Client: The target is L-seryl-tRNA(Sec) selenium transferase from Enterobacteriaceae.

Target sequence: MLTRSAEVIQIQAQRLQALLAAHYGAEFAVQVMPCLSQIGSGSLPVDRLPSAALTFTPHDGRGSHLESLAARWRELPVPVIGRIYDGRLWLDLRCLEDEQRFLEMLLK

Starting minibinder: GGSSASEKSLAYYLKEFAEMMKPFIDIKKRLNELDEKVLANLYKQFKVFLKNNPGKHAALIRKYLSEKEFAKEFKKIIA

Folding the sequences together gives this model.
């Protein structure tokens, strides 16, 4: 069910990247990057699947901008949860269920 | 002689870009937020779009189209 190929997720990510860059691009570099999705309990080494993420990197390198963005997204009516790692906010798109609602919440 | 090929090329790329950005444009129109700042961001993304769609007319548009001219012509496309 949630077994879309990384290639399919990457194509979706590339399309969404353009939309999010038009909104966030003044403050963040918005990129498509490969990632691994955690699927199971983590009891087996193969519980990770290749995926694609949108990443948000502050142009000025300030980690406080990442924490602020993450906090705003957690407080949305349907929270958007990303991981902060290596100076970027990562949104793995494997679990994105409603693209239209996602865009309506993030492009405000 | 005219520049009829160049004229078609700009309108063509603006229409393709507008289709690609339609979800963004629709949301911003609904929120009444297609202001100068948003159009400036769209201009930057249009230049990226042209870089990703190579051709001699795309390269010339990317090099010479100003933000002001983009905003004027793009508004006509998405009106």
């Amino acid at each position: 069910m949630l077994t879309r190929s990384a290639e399919v997720i990457q194509i979706q990510a590339q399309r969404l990247q353009a939309l999010l860059a038009a909104h966030y691009g003044a403050e963040f570099a918005v990129q498509v990057m490969p990632c691994l999705s955690q699927i199971g309990s983590g009891s087996l080494p193969v519980d990770r699947l290749p995926s694609a993420a949108l990443t948000f990197t502050p142009h000025d390198g300030r980690g406080s901008h990442l924490e602020s963005l993450a906090a705003r997204w957690r407080e949305l009516p349907v929270p958007v949860i990303g991981r902060i790692y290596d100076g970027r906010l990562w949104l793995d798109l494997r679990c994105l269920e409603d693209e239209q609602r996602f865009l309506e919440m993030l492009l405000k | 002689g005219g520049s009829s090929a160049s004229e078609k090329s700009l309108a063509y790329y603006l229409k393709e870009f507008a289709e690609m950005m339609k979800p963004f444009i629709d949301i911003k129109k609904r929120l009444n937020e297609l202001d100068e700042k948003v159009l400036a961001n769209l201009y930057k993304q249009f230049k990226v779009f042209l870089k990703n769609n190579p051709g001699k007319h795309a390269a010339l548009i990317r090099k010479y189209l100003s933000e002001k001219e983009f905003a004027k012509e793009f508004k006509k496309i998405i009106a």

Consultant: Every structure and every shift in binding discussed here is a prediction, not a measurement.

Client: What does the first step, Met21Val in the binder, do?

Consultant: It is expected to hurt binding badly. Met21, in the binder's second helix, rests against Ala18 and Leu19 on a target helix, and with valine there is no reliable placement of the binder. The short, branched side chain probably cannot reach that hydrophobic patch as methionine does.

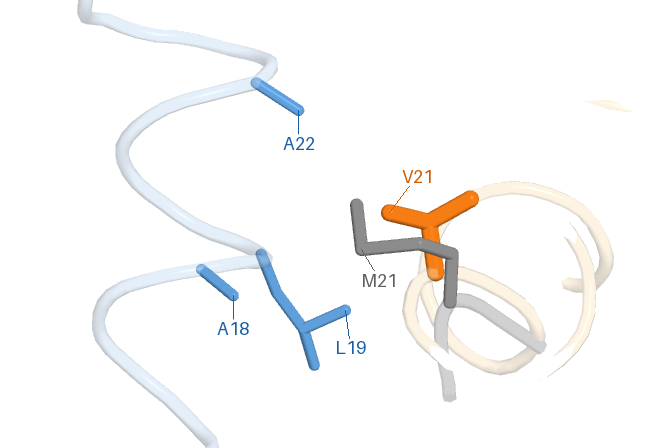
Met21Val, with the old side chain in gray, the new one in orange, and target residues Ala18, Leu19 and Ala22 in blue. Here and below, any dashes link polar atoms that lie close in one sampled model; the text follows the consensus of the predictions, so the two can differ.

Client: What about Asn41Leu, in the third helix?

Consultant: That is expected to hurt. Asn41 hydrogen-bonds to the backbone of target Ala22, whereas leucine only grazes that residue. Elsewhere, binder Met20 gains contact with target Ala18, and binder Phe24 loses target Leu19. The bulkier group may shift how the helices meet.

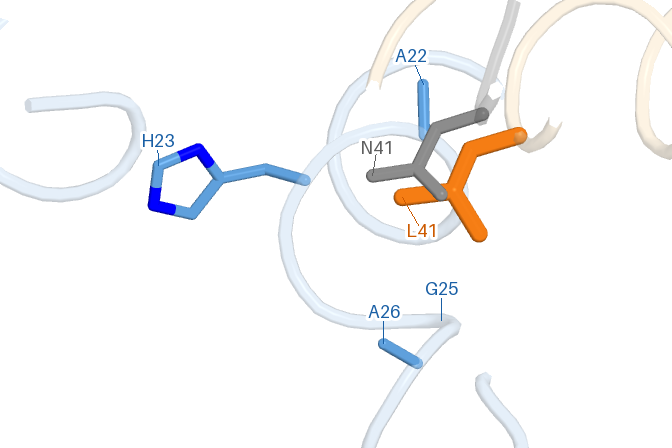
Asn41Leu beside target Ala22, His23, Gly25 and Ala26.

Client: And Met21Ile?

Consultant: Expect it to hurt a great deal. The packing on target Ala18 and Leu19 gives way to an uncertain binding arrangement. Isoleucine, like valine, is hydrophobic but branches next to the backbone, which suggests that methionine's reach and flexibility matter.

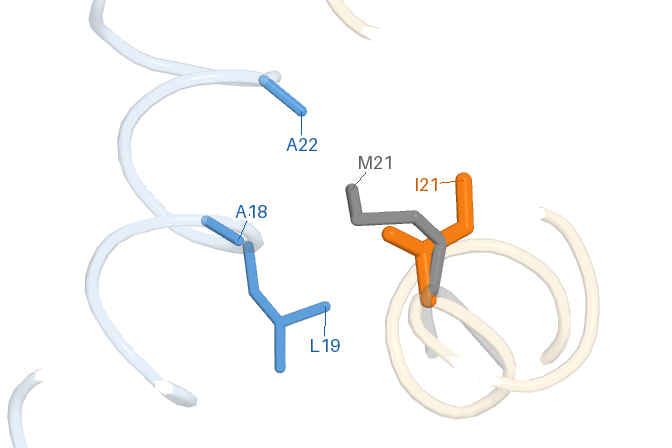
Met21Ile with target Ala18, Leu19 and Ala22.

Client: How does Arg30Leu fare?

Consultant: It is expected to hurt severely. Arg30, in the second helix, forms a salt bridge with target Glu104. Leucine has no charge to offer that carboxylate, which may be why the variant has no convincing docked position.

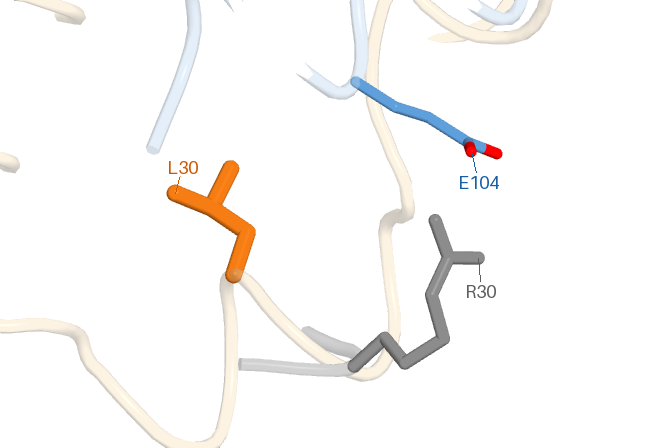
Arg30Leu overlaid on the earlier design's pose, with target Glu104.

Client: What happens with Ile27Leu?

Consultant: This change is expected to hurt greatly. Ile27 extends from the second helix onto target Leu103, Glu104 and Leu107, but with leucine the complex cannot be modelled with confidence. The two side chains are the same size, so the fit seems to depend on shape.

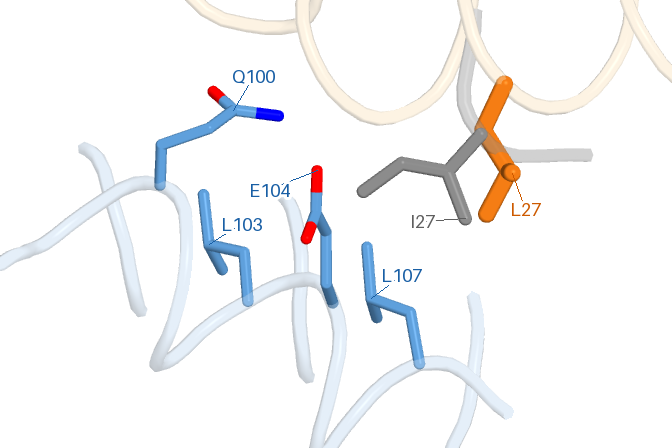
Ile27Leu among target Gln100, Leu103, Glu104 and Leu107.

Client: And Phe24Val, on the same helix?

Consultant: It is expected to hurt sharply. The ring of Phe24 spans two target helices, touching Leu19, Ala22 and His23 on one and Leu107 on the other. Valine is presumably too small to bridge them, and the binder's position becomes unclear.

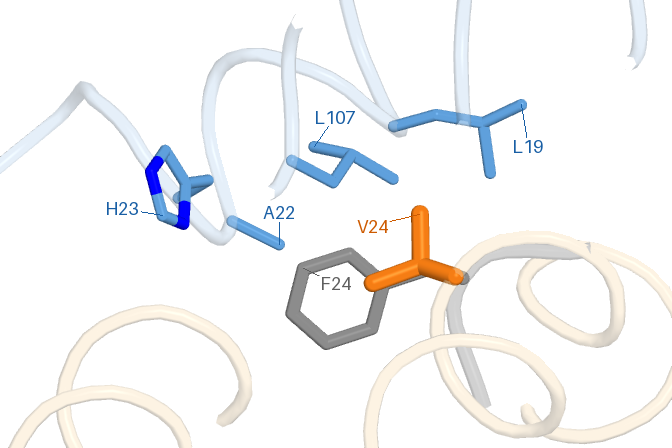
Phe24Val facing target Leu19, Ala22, His23 and Leu107.

Client: What does Ile27Arg do?

Consultant: Arginine is expected to hurt badly. No dependable arrangement replaces isoleucine's packing. Although target Glu104 is a possible charge partner, a long, charged side chain probably sits poorly against target Leu103 and Leu107.

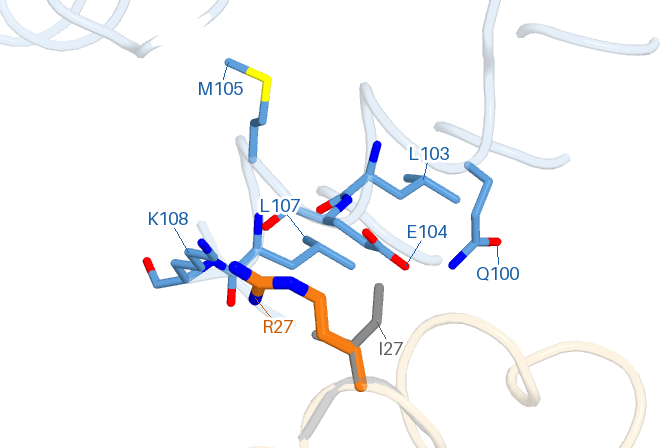
Ile27Arg overlaid on the earlier pose, with target residues including Leu103, Glu104 and Leu107.

Client: How about Asn41Val?

Consultant: That step is expected to hurt a lot. Valine trades the backbone hydrogen bond to target Ala22 for packing against the same residue. Meanwhile binder Phe24 loses target Leu19, and binder Gln45 loses target Ala21. A branch so near the backbone may disturb the third helix's approach.

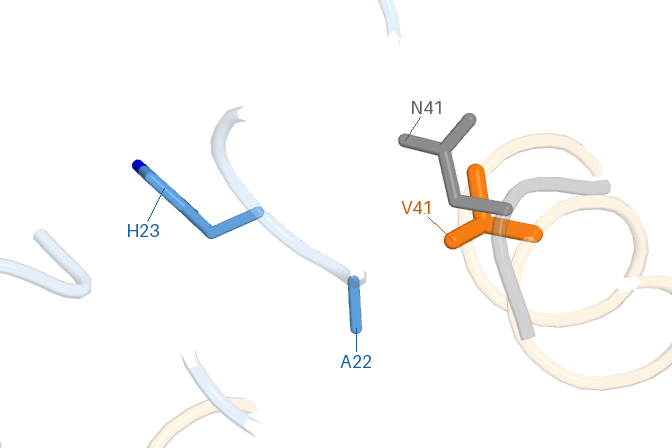
Asn41Val next to target Ala22 and His23.

Client: What comes of Ile27Gln?

Consultant: It is expected to hurt heavily, leaving no trustworthy model of the complex. A polar amide is likely a poor substitute for isoleucine's hydrocarbon against target Leu103 and Leu107.

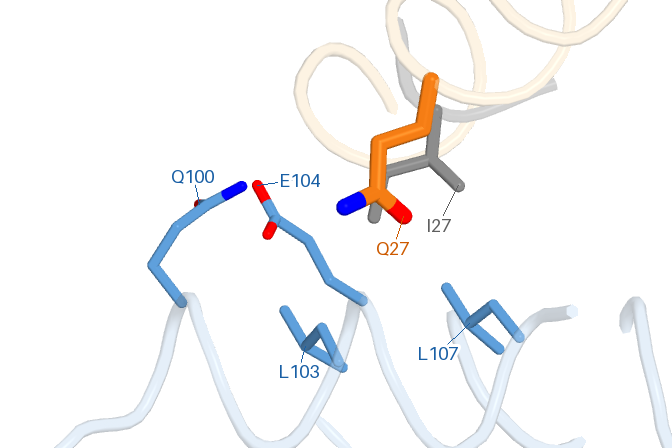
Ile27Gln superimposed on the earlier pose, with target Gln100, Leu103, Glu104 and Leu107.

Client: And Phe24Met?

Consultant: Expect it to hurt severely. The contacts with target Leu19, Ala22, His23 and Leu107 give way to an unresolved placement. Since neither valine nor methionine stands in for phenylalanine, this spot appears to need a broad, flat ring.

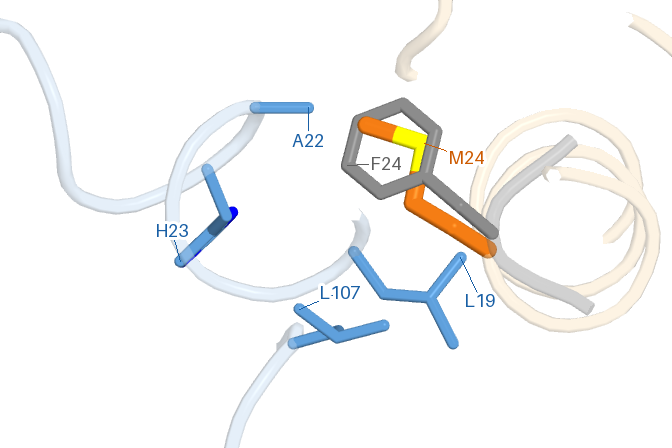
Phe24Met with target Leu19, Ala22, His23 and Leu107.

Client: What is the effect of Lys28Ile?

Consultant: It is expected to hurt greatly. From the second helix, Lys28 hydrogen-bonds to target His23 and the backbone of target Leu107. Isoleucine's side chain can make neither bond, and losing this link to both target helices may explain why no clear binding mode emerges.

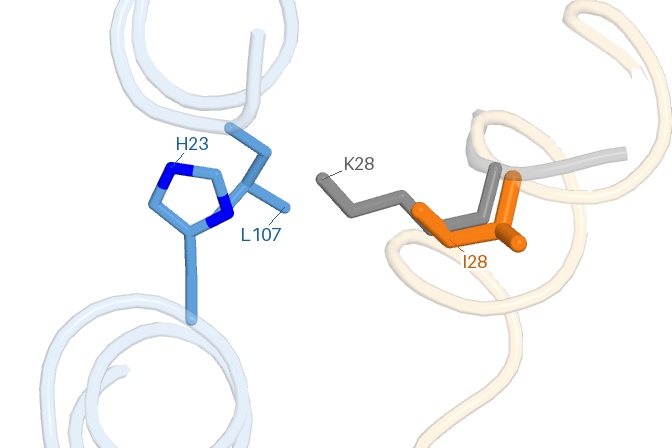
Lys28Ile overlaid on the earlier pose, with target His23 and Leu107.

Client: What about Asn41Ala?

Consultant: This change is expected to help, and it is carried forward in the best design so far. Alanine gives up the hydrogen bond to target Ala22 and only brushes that residue, so the bond appears dispensable. No new contact explains the gain. Given the setbacks with leucine and valine, a small, helix-favoring residue may simply fit best.

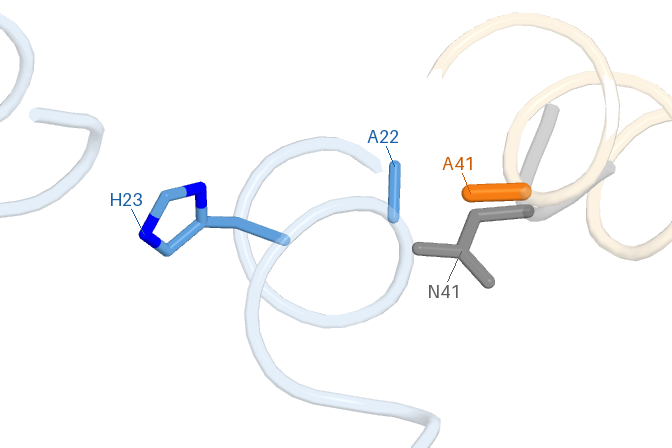
Asn41Ala beside target Ala22 and His23.

Client: On that design, what does Ile27Asn do?

Consultant: It is expected to hurt badly. Where isoleucine lies against the target helix bearing Glu104 and Leu107, asparagine leaves the docking in doubt. Together with leucine, arginine and glutamine, it suggests that this position needs both a nonpolar surface and isoleucine's shape.

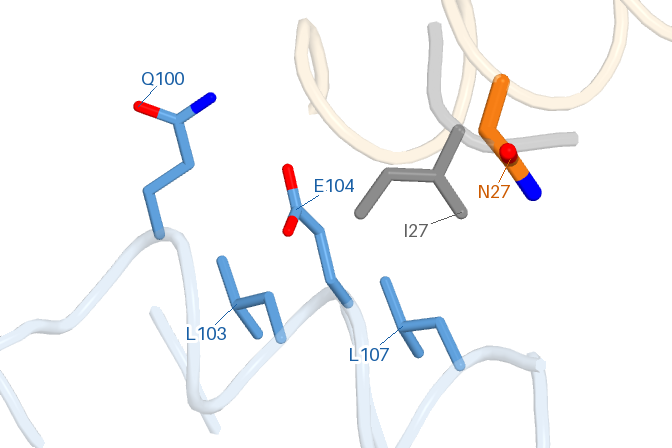
Ile27Asn among target Gln100, Leu103, Glu104 and Leu107.

Client: How does Leu31Glu turn out?

Consultant: It is expected to help, so it joins Ala41 in the best design so far. Leu31, at the end of the second helix, leans on target Lys108, while glutamate makes only glancing contact. A negative charge may suit the lysine's surroundings, though no salt bridge to it appears. Binder Arg30 also now lies near the like-charged Lys108, and binder Phe24 loses target Leu19, so the contacts do not readily explain the improvement.

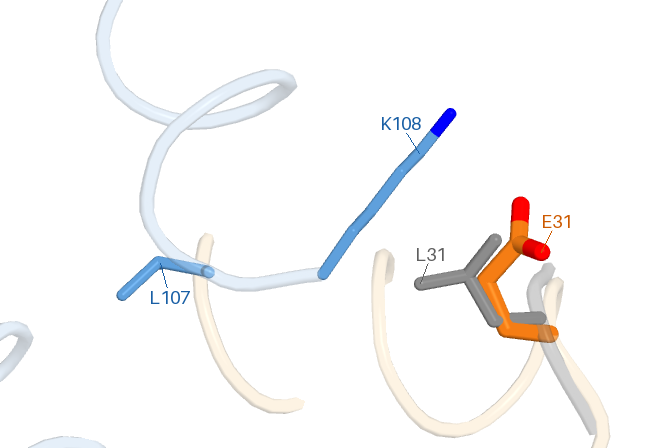
Leu31Glu near target Leu107 and Lys108.

Client: And Asn32Gly, in the adjoining loop?

Consultant: Binding is expected to stay about the same, and the change is not kept. Neither asparagine nor glycine holds a consistent contact with the target, which fits the neutral result.

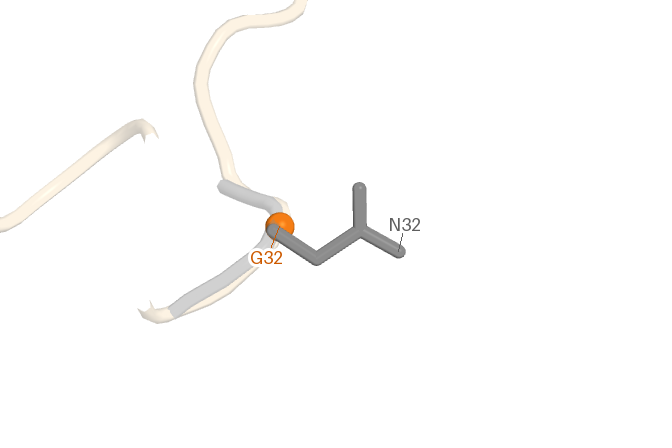
Asn32Gly, with no target residue close enough to be drawn.

Client: What does Glu31Ala do?

Consultant: It is expected to hurt a great deal, so Glu31 stays. Glutamate only skims target Lys108, yet with alanine the binder has no reliable placement. So light a contact hardly accounts for that, although longer-range attraction to the lysine could contribute.

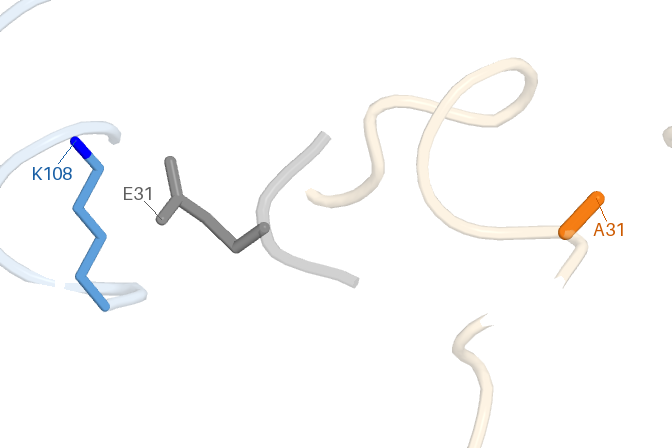
Glu31Ala superimposed on the earlier pose, with target Lys108.

Client: Which design is best overall?

Consultant: The one carrying Asn41Ala and Leu31Glu. It is predicted to bind far better than the starting design, and its interface is modelled with confidence.

Final sequence: GGSSASEKSLAYYLKEFAEMMKPFIDIKKRENELDEKVLAALYKQFKVFLKNNPGKHAALIRKYLSEKEFAKEFKKIIA

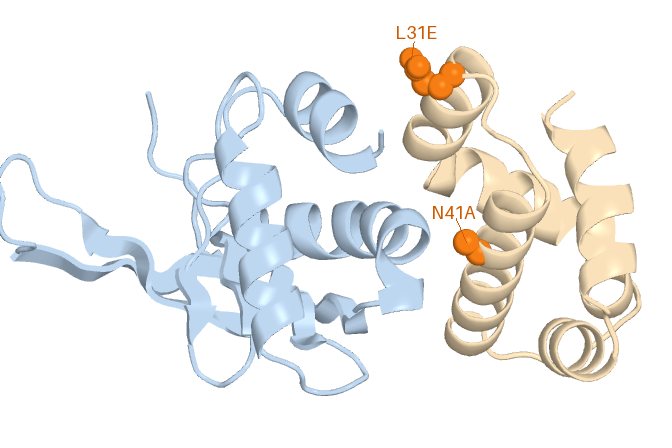
The whole final complex, with the target in pale blue, the binder in pale orange, and the changed side chains Glu31 and Ala41 as orange spheres.

Client: So what does this target want from a binder?

Consultant: The predictions favor a closely fitted hydrophobic face on the binder's second helix. That means flexible Met21 on target Ala18 and Leu19, aromatic Phe24 across target Ala22, His23 and Leu107, and branched Ile27 on target Glu104 and Leu107. Beside them, they favor Lys28 for hydrogen bonds to target His23 and the Leu107 backbone, and Arg30 for its salt bridge with target Glu104. Binder Pro23 also touches target Leu19 and Leu103, and binder Gln45 touches target Ala21 and Ala22, though no step tests either.

At binder position 41 the predictions prefer a small alanine, which settles against target Ala22 in the final design, and at 31 a glutamate near target Lys108. They argue against branched residues at 21 or 41, losing the ring at 24, replacing Ile27 even with leucine, hydrophobic swaps at 28 or 30, and trimming 31 to alanine.